Shaping a Minibinder for a DUF1579 Protein

An arginine projects from a strand of the target, a DUF1579 domain-containing protein from Pseudomonadota, offering a binder a positive charge, hydrogen-bond donors and a long flank to lean against. Nearby lies an aromatic patch of tryptophan and tyrosine. A 64-residue minibinder spans both features. All structures and binding effects here are computed rather than measured, and may be mistaken.

Target sequence: MSSHIIAAAAALALAGCASAQAQTAAPAPPPCTTAEFHQMDFWLGDWDGRWDASPSMPAGQGRNIITREYGGCVIQEAFTGDASTGDLIGHSVSTYDAPSQRWRQTWVDNQGGYYALIGGPEGDDFILHLHRPRDNVLVQRMVFEDITPQAFTWRWQRTPDAGATWADQWVIQYTRRAPG

Starting binder: MRYTQEELDEAVDHAREQGADKMTAAEIDELVVKLAVENGFSIGKHAPQYMGDFLDDVQDRLAE

This is the structural model for those sequences.
Amino acid sequence: MSSHIIAAAAALALAGCASAQAQTAAPAPPPCTTAEFHQMDFWLGDWDGRWDASPSMPAGQGRNIITREYGGCVIQEAFTGDASTGDLIGHSVSTYDAPSQRWRQTWVDNQGGYYALIGGPEGDDFILHLHRPRDNVLVQRMVFEDITPQAFTWRWQRTPDAGATWADQWVIQYTRRAPG
Amino acid sequence: MRYTQEELDEAVDHAREQGADKMTAAEIDELVVKLAVENGFSIGKHAPQYMGDFLDDVQDRLAE
């Protein structure tokens, strides 16, 4: 064995050990690359939003710019609304949490808004429920539905009956802005 | 500020005056939205999802 022939046998042993160790260890996959991290890819892009008048707001329009950031781990949103929203400017970040198999979003804006939402795909839709900071039974959510490569409907909804029925608070028709 | 404590108090008082203990949650919500718009509450000048937060706070106060 010995030992100190190990400098010459260490050259051979290093070559042999390096080959064996390289064969036994696969590189870790890059983070945030499994299929689930792409479940919000429909949302990526530059969007024009429009909404009809409702009891709580006039008709209006806005723009939403959605990008993939942080090596693919984060979907970032930059929203701008018109005067019908009180000139809302907001930003969100959304991430997929693999251990819980859920998407999480945090929203902040120029009106003092702060939301934390949790959810994910539901059939052909994507739904994020407001994290409940209160003990009451009333909850709110956003719904992405009628999703195509060029358009989707977005709803902010509230339930007065623990999810048995959902009432629209804001309905946006999004269309993808043409390049250029 | 999306709404003040004074606006919340006014909405709660109005709902109680109108008989909120005999109304559904949806009827109370409709009443409060109408009040907020008619009285020019700050919440009526903000993004519509924040009306939902105001309504939740009114309902919480009525349940106390």

The arginine is target R158, which forms salt bridges with binder D29 in helix 2 and D56 in helix 3. Binder P48, Q49 and Y50, at the start of helix 3, meet the target's aromatic W107, Y115, W156 and W170. Each variant is compared with the baseline, the best design so far, and mutations always refer to the binder.

The first variant, P48F/Q49L, replaces a proline resting on target M57 and W170 and a glutamine lying against target Y115, W156 and W170. This form of the binder is predicted to grip the target less tightly and is set aside. It has no reliable modelled pose, so contacts cannot explain why more hydrophobic side chains fail to help here.

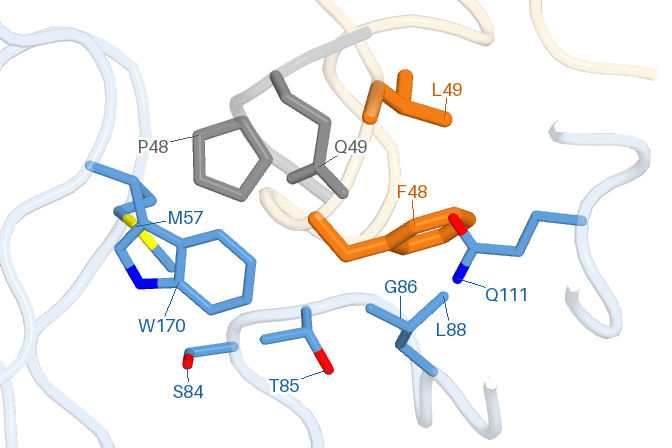
P48F/Q49L laid onto the baseline pose, with old side chains gray, new ones orange, and target residues including M57, L88 and W170 blue. Each close-up shows one of several predicted models, with close polar atoms joined by dashes; the text counts only contacts that most of the models share.

A26V/D56Q changes a helix 2 alanine with no lasting contact and the aspartate that pairs with target R158 and hydrogen-bonds to target Q140. According to the prediction, it makes the binder far better at holding the target, and it becomes the baseline. Q56 hydrogen-bonds to target R158 and leans on V139, while V26 grazes target P160 and T165. With binder D29 already supplying a countercharge, a neutral amide may cost less to bury beside the arginine, although neither mutation is tested alone.

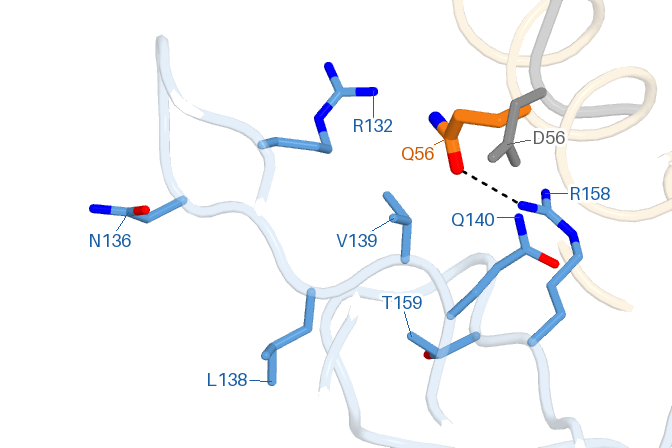
D56Q beside target V139, Q140 and R158.

D29A/P48F/Q56D/Q59L alters the proline on target M57 and W170, along with the residues that salt-bridge (D29), hydrogen-bond (Q56) and brush (Q59) target R158. It may render the binder far less potent in predicted binding, so the baseline stays. No dependable pose emerges. Losing the D29 charge is one plausible cause among several.

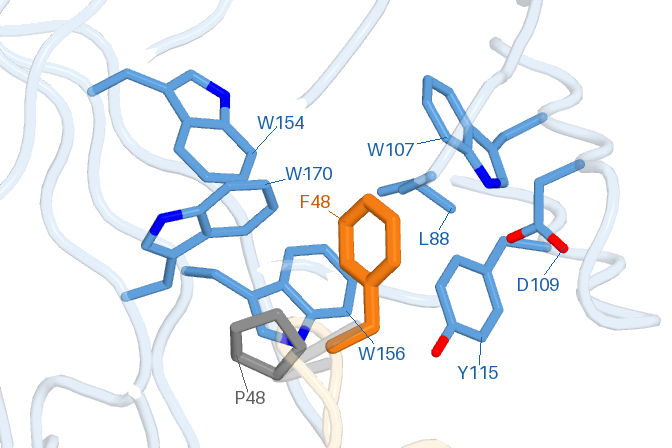
P48F with target W107, Y115, W156 and W170.

In D29E/Q49R/Y50L/L55Q, the original D29 and L55 touch target R158, Q49 lies on the aromatic patch, and Y50 hydrogen-bonds to target D109 and G113. This form is expected to grip far less tightly and is dropped. Its placement is uncertain, but leucine cannot make the tyrosine's side-chain hydrogen bonds, which may contribute.

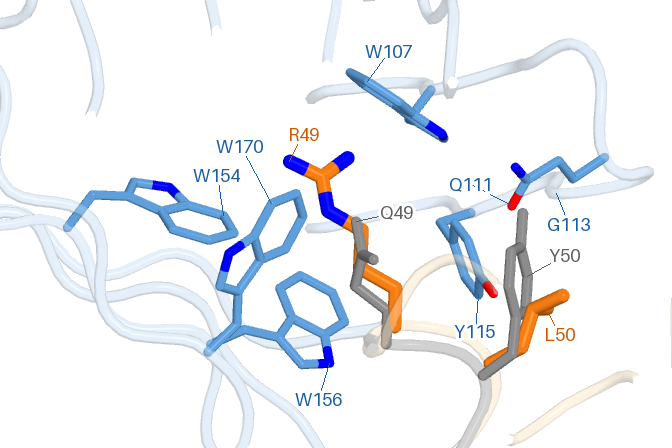
Q49R and Y50L with target W107, G113, Y115 and W156.

V26R/Q49D/G52D/Q59H changes Q49 on the aromatic patch and residues making only light contact: V26 near target P160, and G52 and Q59 near target R158. The prediction makes the binder far worse at holding the target, and the baseline stands. No clear pose is found. Burying carboxylates at 49 and 52 could be costly, particularly where glycine needed so little room.

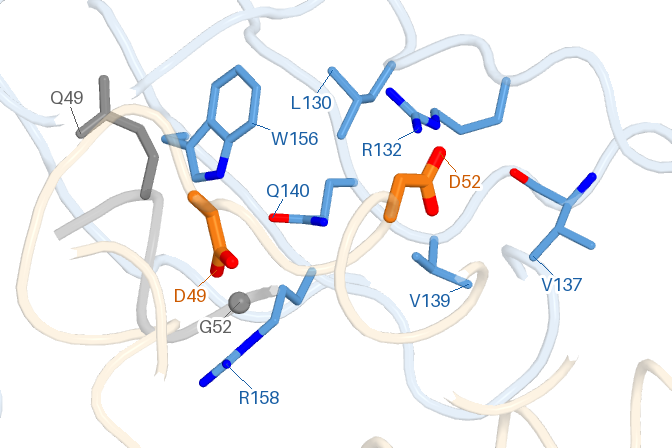
Q49D and G52D with target Q140, W156 and R158.

V33P/A47D replaces a helix 2 valine touching target S56 and a loop alanine that rests on target L88 while its backbone bonds to target T85 and Q111. The pair may render the binder less potent, by the computed comparison, and is not kept. P33 has no lasting contact, and D47 only skims target T85 and Q111. Proline may strain the helix, and aspartate probably suits the neighbouring leucine poorly.

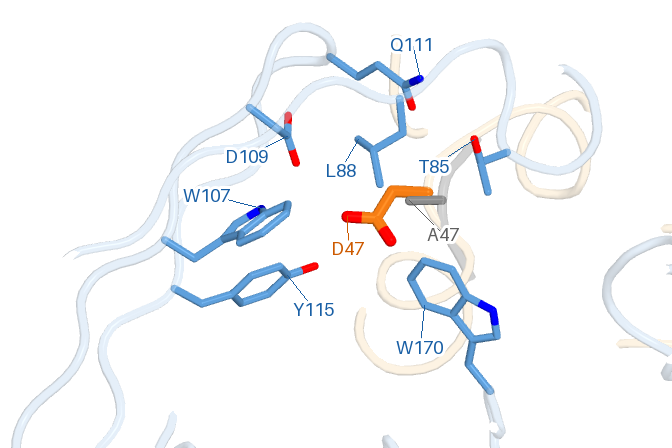
A47D near target T85, L88 and Q111.

H46K/Q56D exchanges a loop histidine lying against target Q111 and the glutamine contacting target V139 and R158. This form is predicted to grip far less tightly and is discarded. K46 makes only glancing contact. D56 regains its salt bridge, but binder D29 no longer nestles against R158. This fits a preference for glutamine at 56, though the lysine may share the blame.

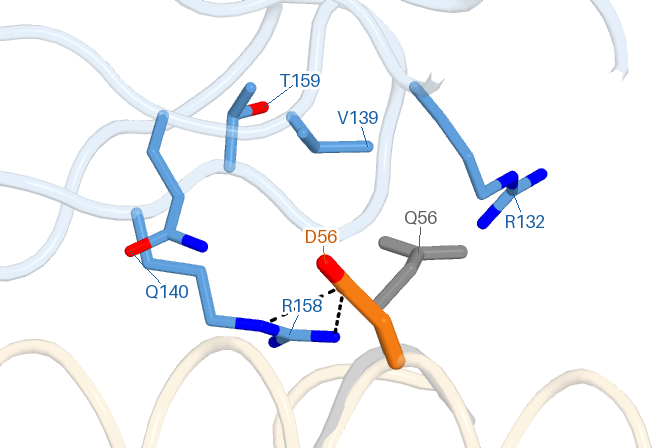
Q56D near target V139, Q140 and R158.

D29E/D53M lengthens the acid paired with target R158 and replaces a helix 3 aspartate hydrogen-bonded to target Y115 and Q140. According to the prediction, the binder becomes far worse at holding the target, leaving the baseline unchanged. E29 keeps the salt bridge, while M53 touches Y115 without the hydrogen bonds. Their loss is a likely cause, although the longer acid may also cost something.

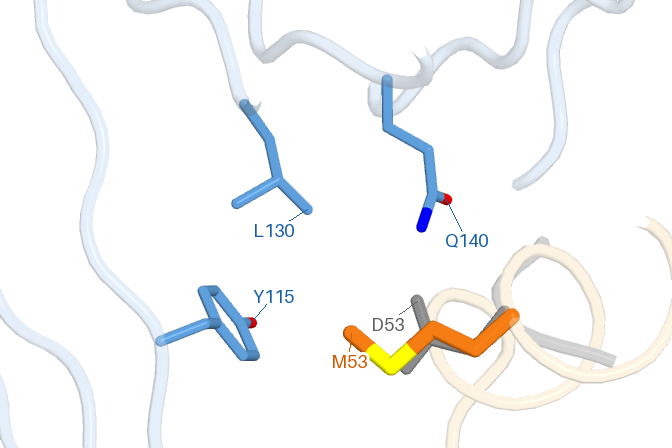
D53M beside target Y115, L130 and Q140.

D29R/Y50N changes the acidic partner of target R158 and the tyrosine bonded to target D109 and G113. It may leave the binder far less potent in modelled binding, and it is dropped. No pose can be trusted. An arginine facing R158 would presumably be repelled, and asparagine lacks the reach of tyrosine.

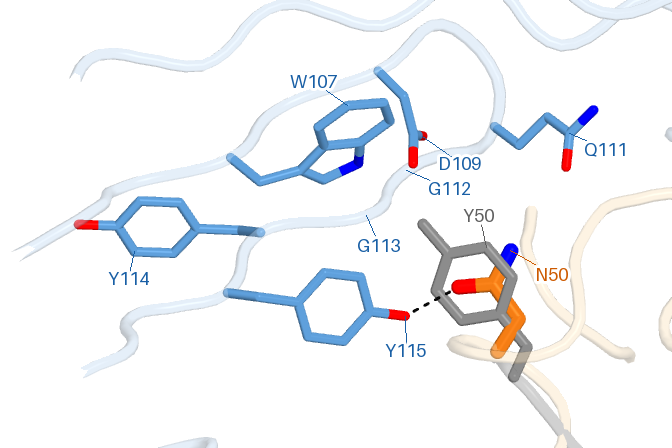
Y50N with target W107, D109, G113 and Y115.

V33T/K45F replaces the valine on target S56 and a loop lysine grazing target G86. This form is predicted to grip more tightly, and both mutations enter the baseline. T33 lightly touches target S56, and F45 brushes target T85 and G86. Binder Y50 trades its hydrogen bond to target G113 for one to W107. Such faint contacts do not clearly explain the gain.

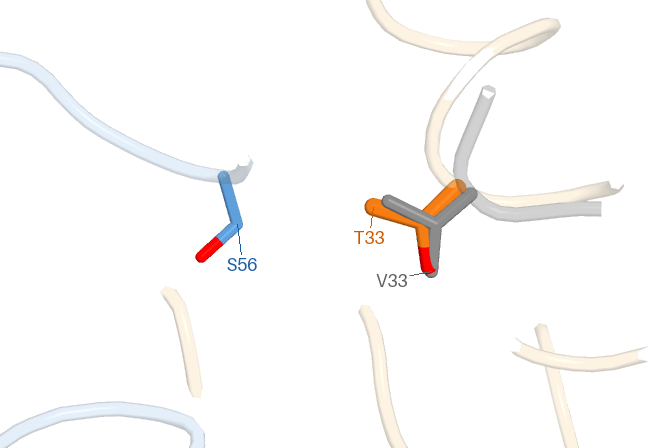
V33T beside target S56.

A25T/F45L changes a helix 2 alanine resting on target P160 and the new phenylalanine near target T85 and G86. By the prediction, it makes the binder far worse at holding the target, so neither mutation is kept. T25 adds a hydrogen bond to the P160 backbone, and L45 remains peripheral. Elsewhere, binder R2, Q49 and Y50 lose hydrogen bonds to target Q111, Q140 and W107, respectively, suggesting that changes at the rim can disturb the centre.

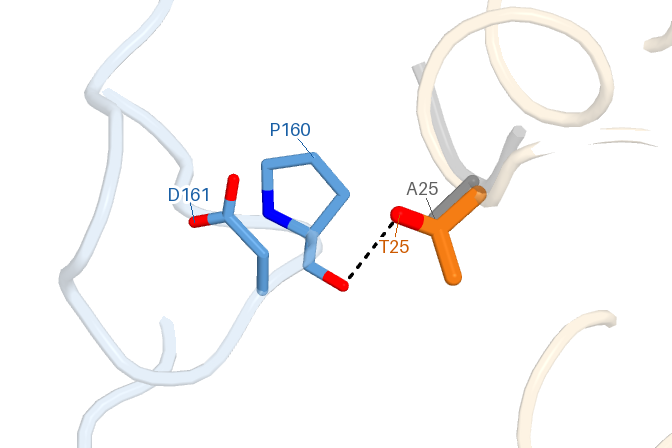
A25T beside target P160 and D161.

D29E/V37Y/F45N/Q49I alters the salt bridge partner of target R158, a helix 2 valine skimming target P55 and S56, the phenylalanine near target G86, and the glutamine on the aromatic patch. It may render the binder far less potent in predicted binding and is set aside. Y37 gains hydrogen bonds to the backbone of target S56 and M57, E29 keeps the salt bridge, N45 stays peripheral, and I49 lies on the aromatics. However, binder Y50 loses its bond to target W107, and binder D60 its salt bridge to target R132. No single mutation can be blamed.

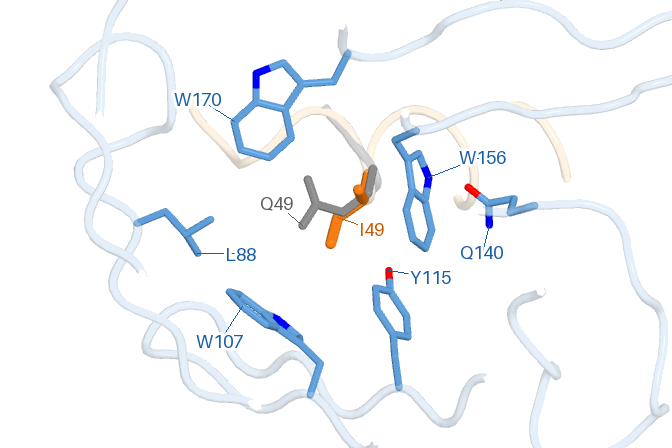
Q49I among target Y115, W156 and W170.

Q49W/Q56D replaces the glutamines on the aromatic patch and at target V139 and R158. This form is expected to grip far less tightly, and the baseline holds. W49 reaches further, to target L88 and W107, and D56 pairs with R158, but binder A47 loses its backbone bond to target T85. The bulky ring may displace the loop, while aspartate at 56 again accompanies a loss.

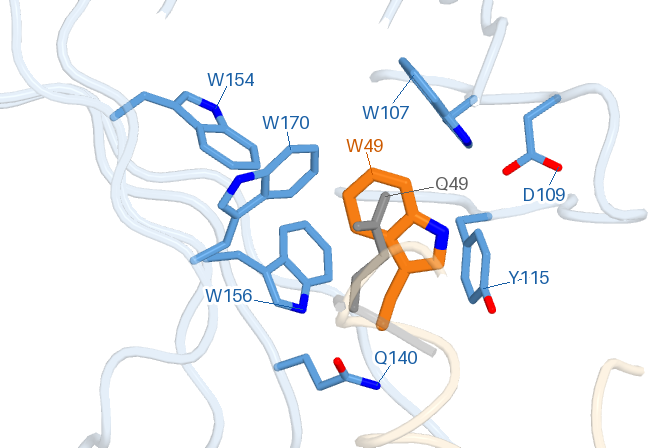
Q49W among target W107, Y115, W156 and W170.

P48F/Y50F enlarges the residue on target M57 and W170 and removes the hydroxyl bonded to target W107 and D109. According to the prediction, the binder is far worse at holding the target, and the variant is dropped. The pose shifts: F48 spreads onto target S56, W156 and Q169, while F50 has no lasting contact and binder A47 loses its bond to target T85. The hydroxyl probably helps fix the helix in place, though the larger residue at 48 could also move it.

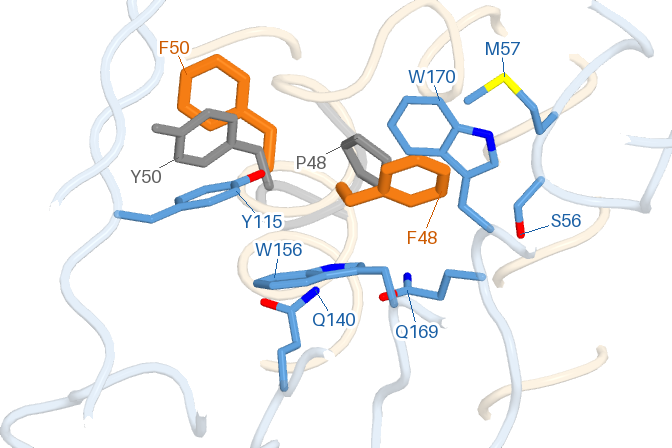
P48F/Y50F, with the old binder laid onto the new pose, near target M57, Y115, W156 and W170.

G52Q/Q56H changes helix 3 residues that hydrogen-bond to target R158, the glycine through its backbone. It may render the binder far less potent in computed binding and is not retained. The complex has no well-defined pose. As with G52D, a side chain at 52 may crowd the target, but neither variant isolates that effect.

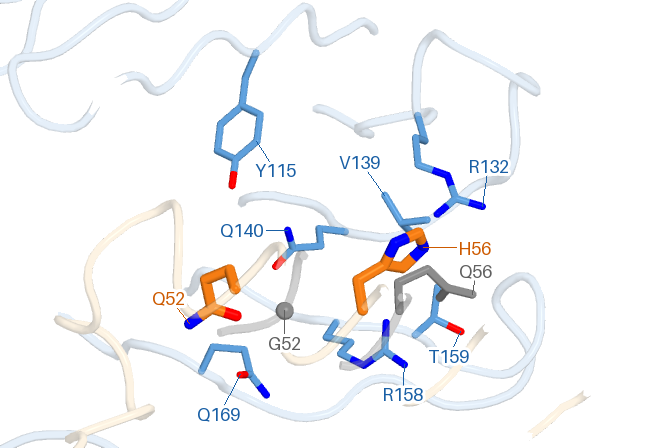
G52Q/Q56H laid onto the baseline pose near target V139, Q140 and R158.

K22D/G44V/H46I/Q49I replaces loop residues K22 and G44, which lack lasting contacts, the histidine on target Q111, and the glutamine on the aromatic patch. This form is predicted to grip more tightly and becomes the baseline. D22 stays free of the target, V44 grazes target S56, and I46 keeps the Q111 contact. I49 sits against target Y115, W156 and W170, its backbone bonding to Y115 and W156. Isoleucine plausibly suits these nonpolar rings, yet Q49I also appears in a far worse variant, so its companions matter.

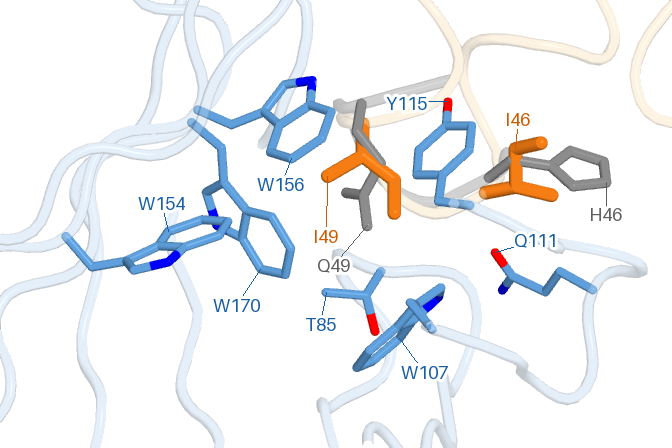
Q49I and H46I with target Q111, Y115, W156 and W170.

Q56M/D57T replaces the glutamine bonded to target R158 and a helix 3 aspartate paired with target R134. The prediction makes the binder worse at holding the target, so the baseline stays. M56 lies against target R132 and V139, and T57 makes no lasting contact. The new packing apparently does not repay the lost hydrogen bond and salt bridge.

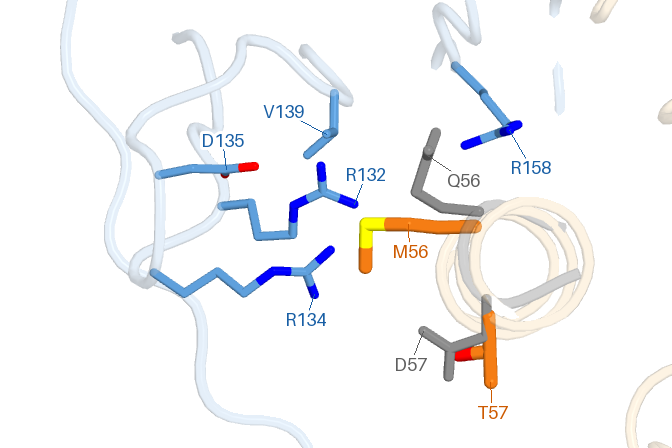
Q56M/D57T near target R132, R134, V139 and R158.

The best design overall carries K22D/A26V/V33T/G44V/K45F/H46I/Q49I/D56Q. It is predicted to bind far better than the starting binder, and its interface is modelled with confidence.

Final binder: MRYTQEELDEAVDHAREQGADDMTAVEIDELVTKLAVENGFSIVFIAPIYMGDFLQDVQDRLAE

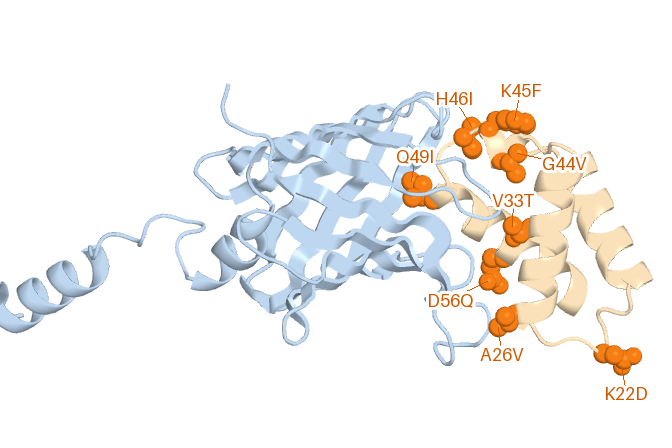
The final complex, with the target pale blue, the binder pale orange, and side chains that differ from the start as orange spheres.

The predictions favor a binder whose helix 3 carries most of the interface, although mutations always come in groups and each preference is an inference. At the aromatic patch they favor compact P48, isoleucine or the original glutamine at 49, and Y50 with its hydroxyl directed to target D109. Further along, they favor tiny G52, D53 to bond with target Y115 and Q140, and D57 to pair with target R134. Around target R158, the favored arrangement is a negative charge from D29, a neutral amide from Q56 and nonpolar support from L55.

At the edges, the predictions favor small A25 against target P160 and small A47 against target L88, with hydrophobic residues accepted in the binder loop from 44 to 46. They disfavor variants with bulky rings at 48 or 49, charge at 47 or 49, a side chain at 52, aspartate at 56, proline at 33, or replacements for D29, F45, Y50 or D53. Extra contacts at one position offer no assurance of better predicted binding when established hydrogen bonds are lost elsewhere.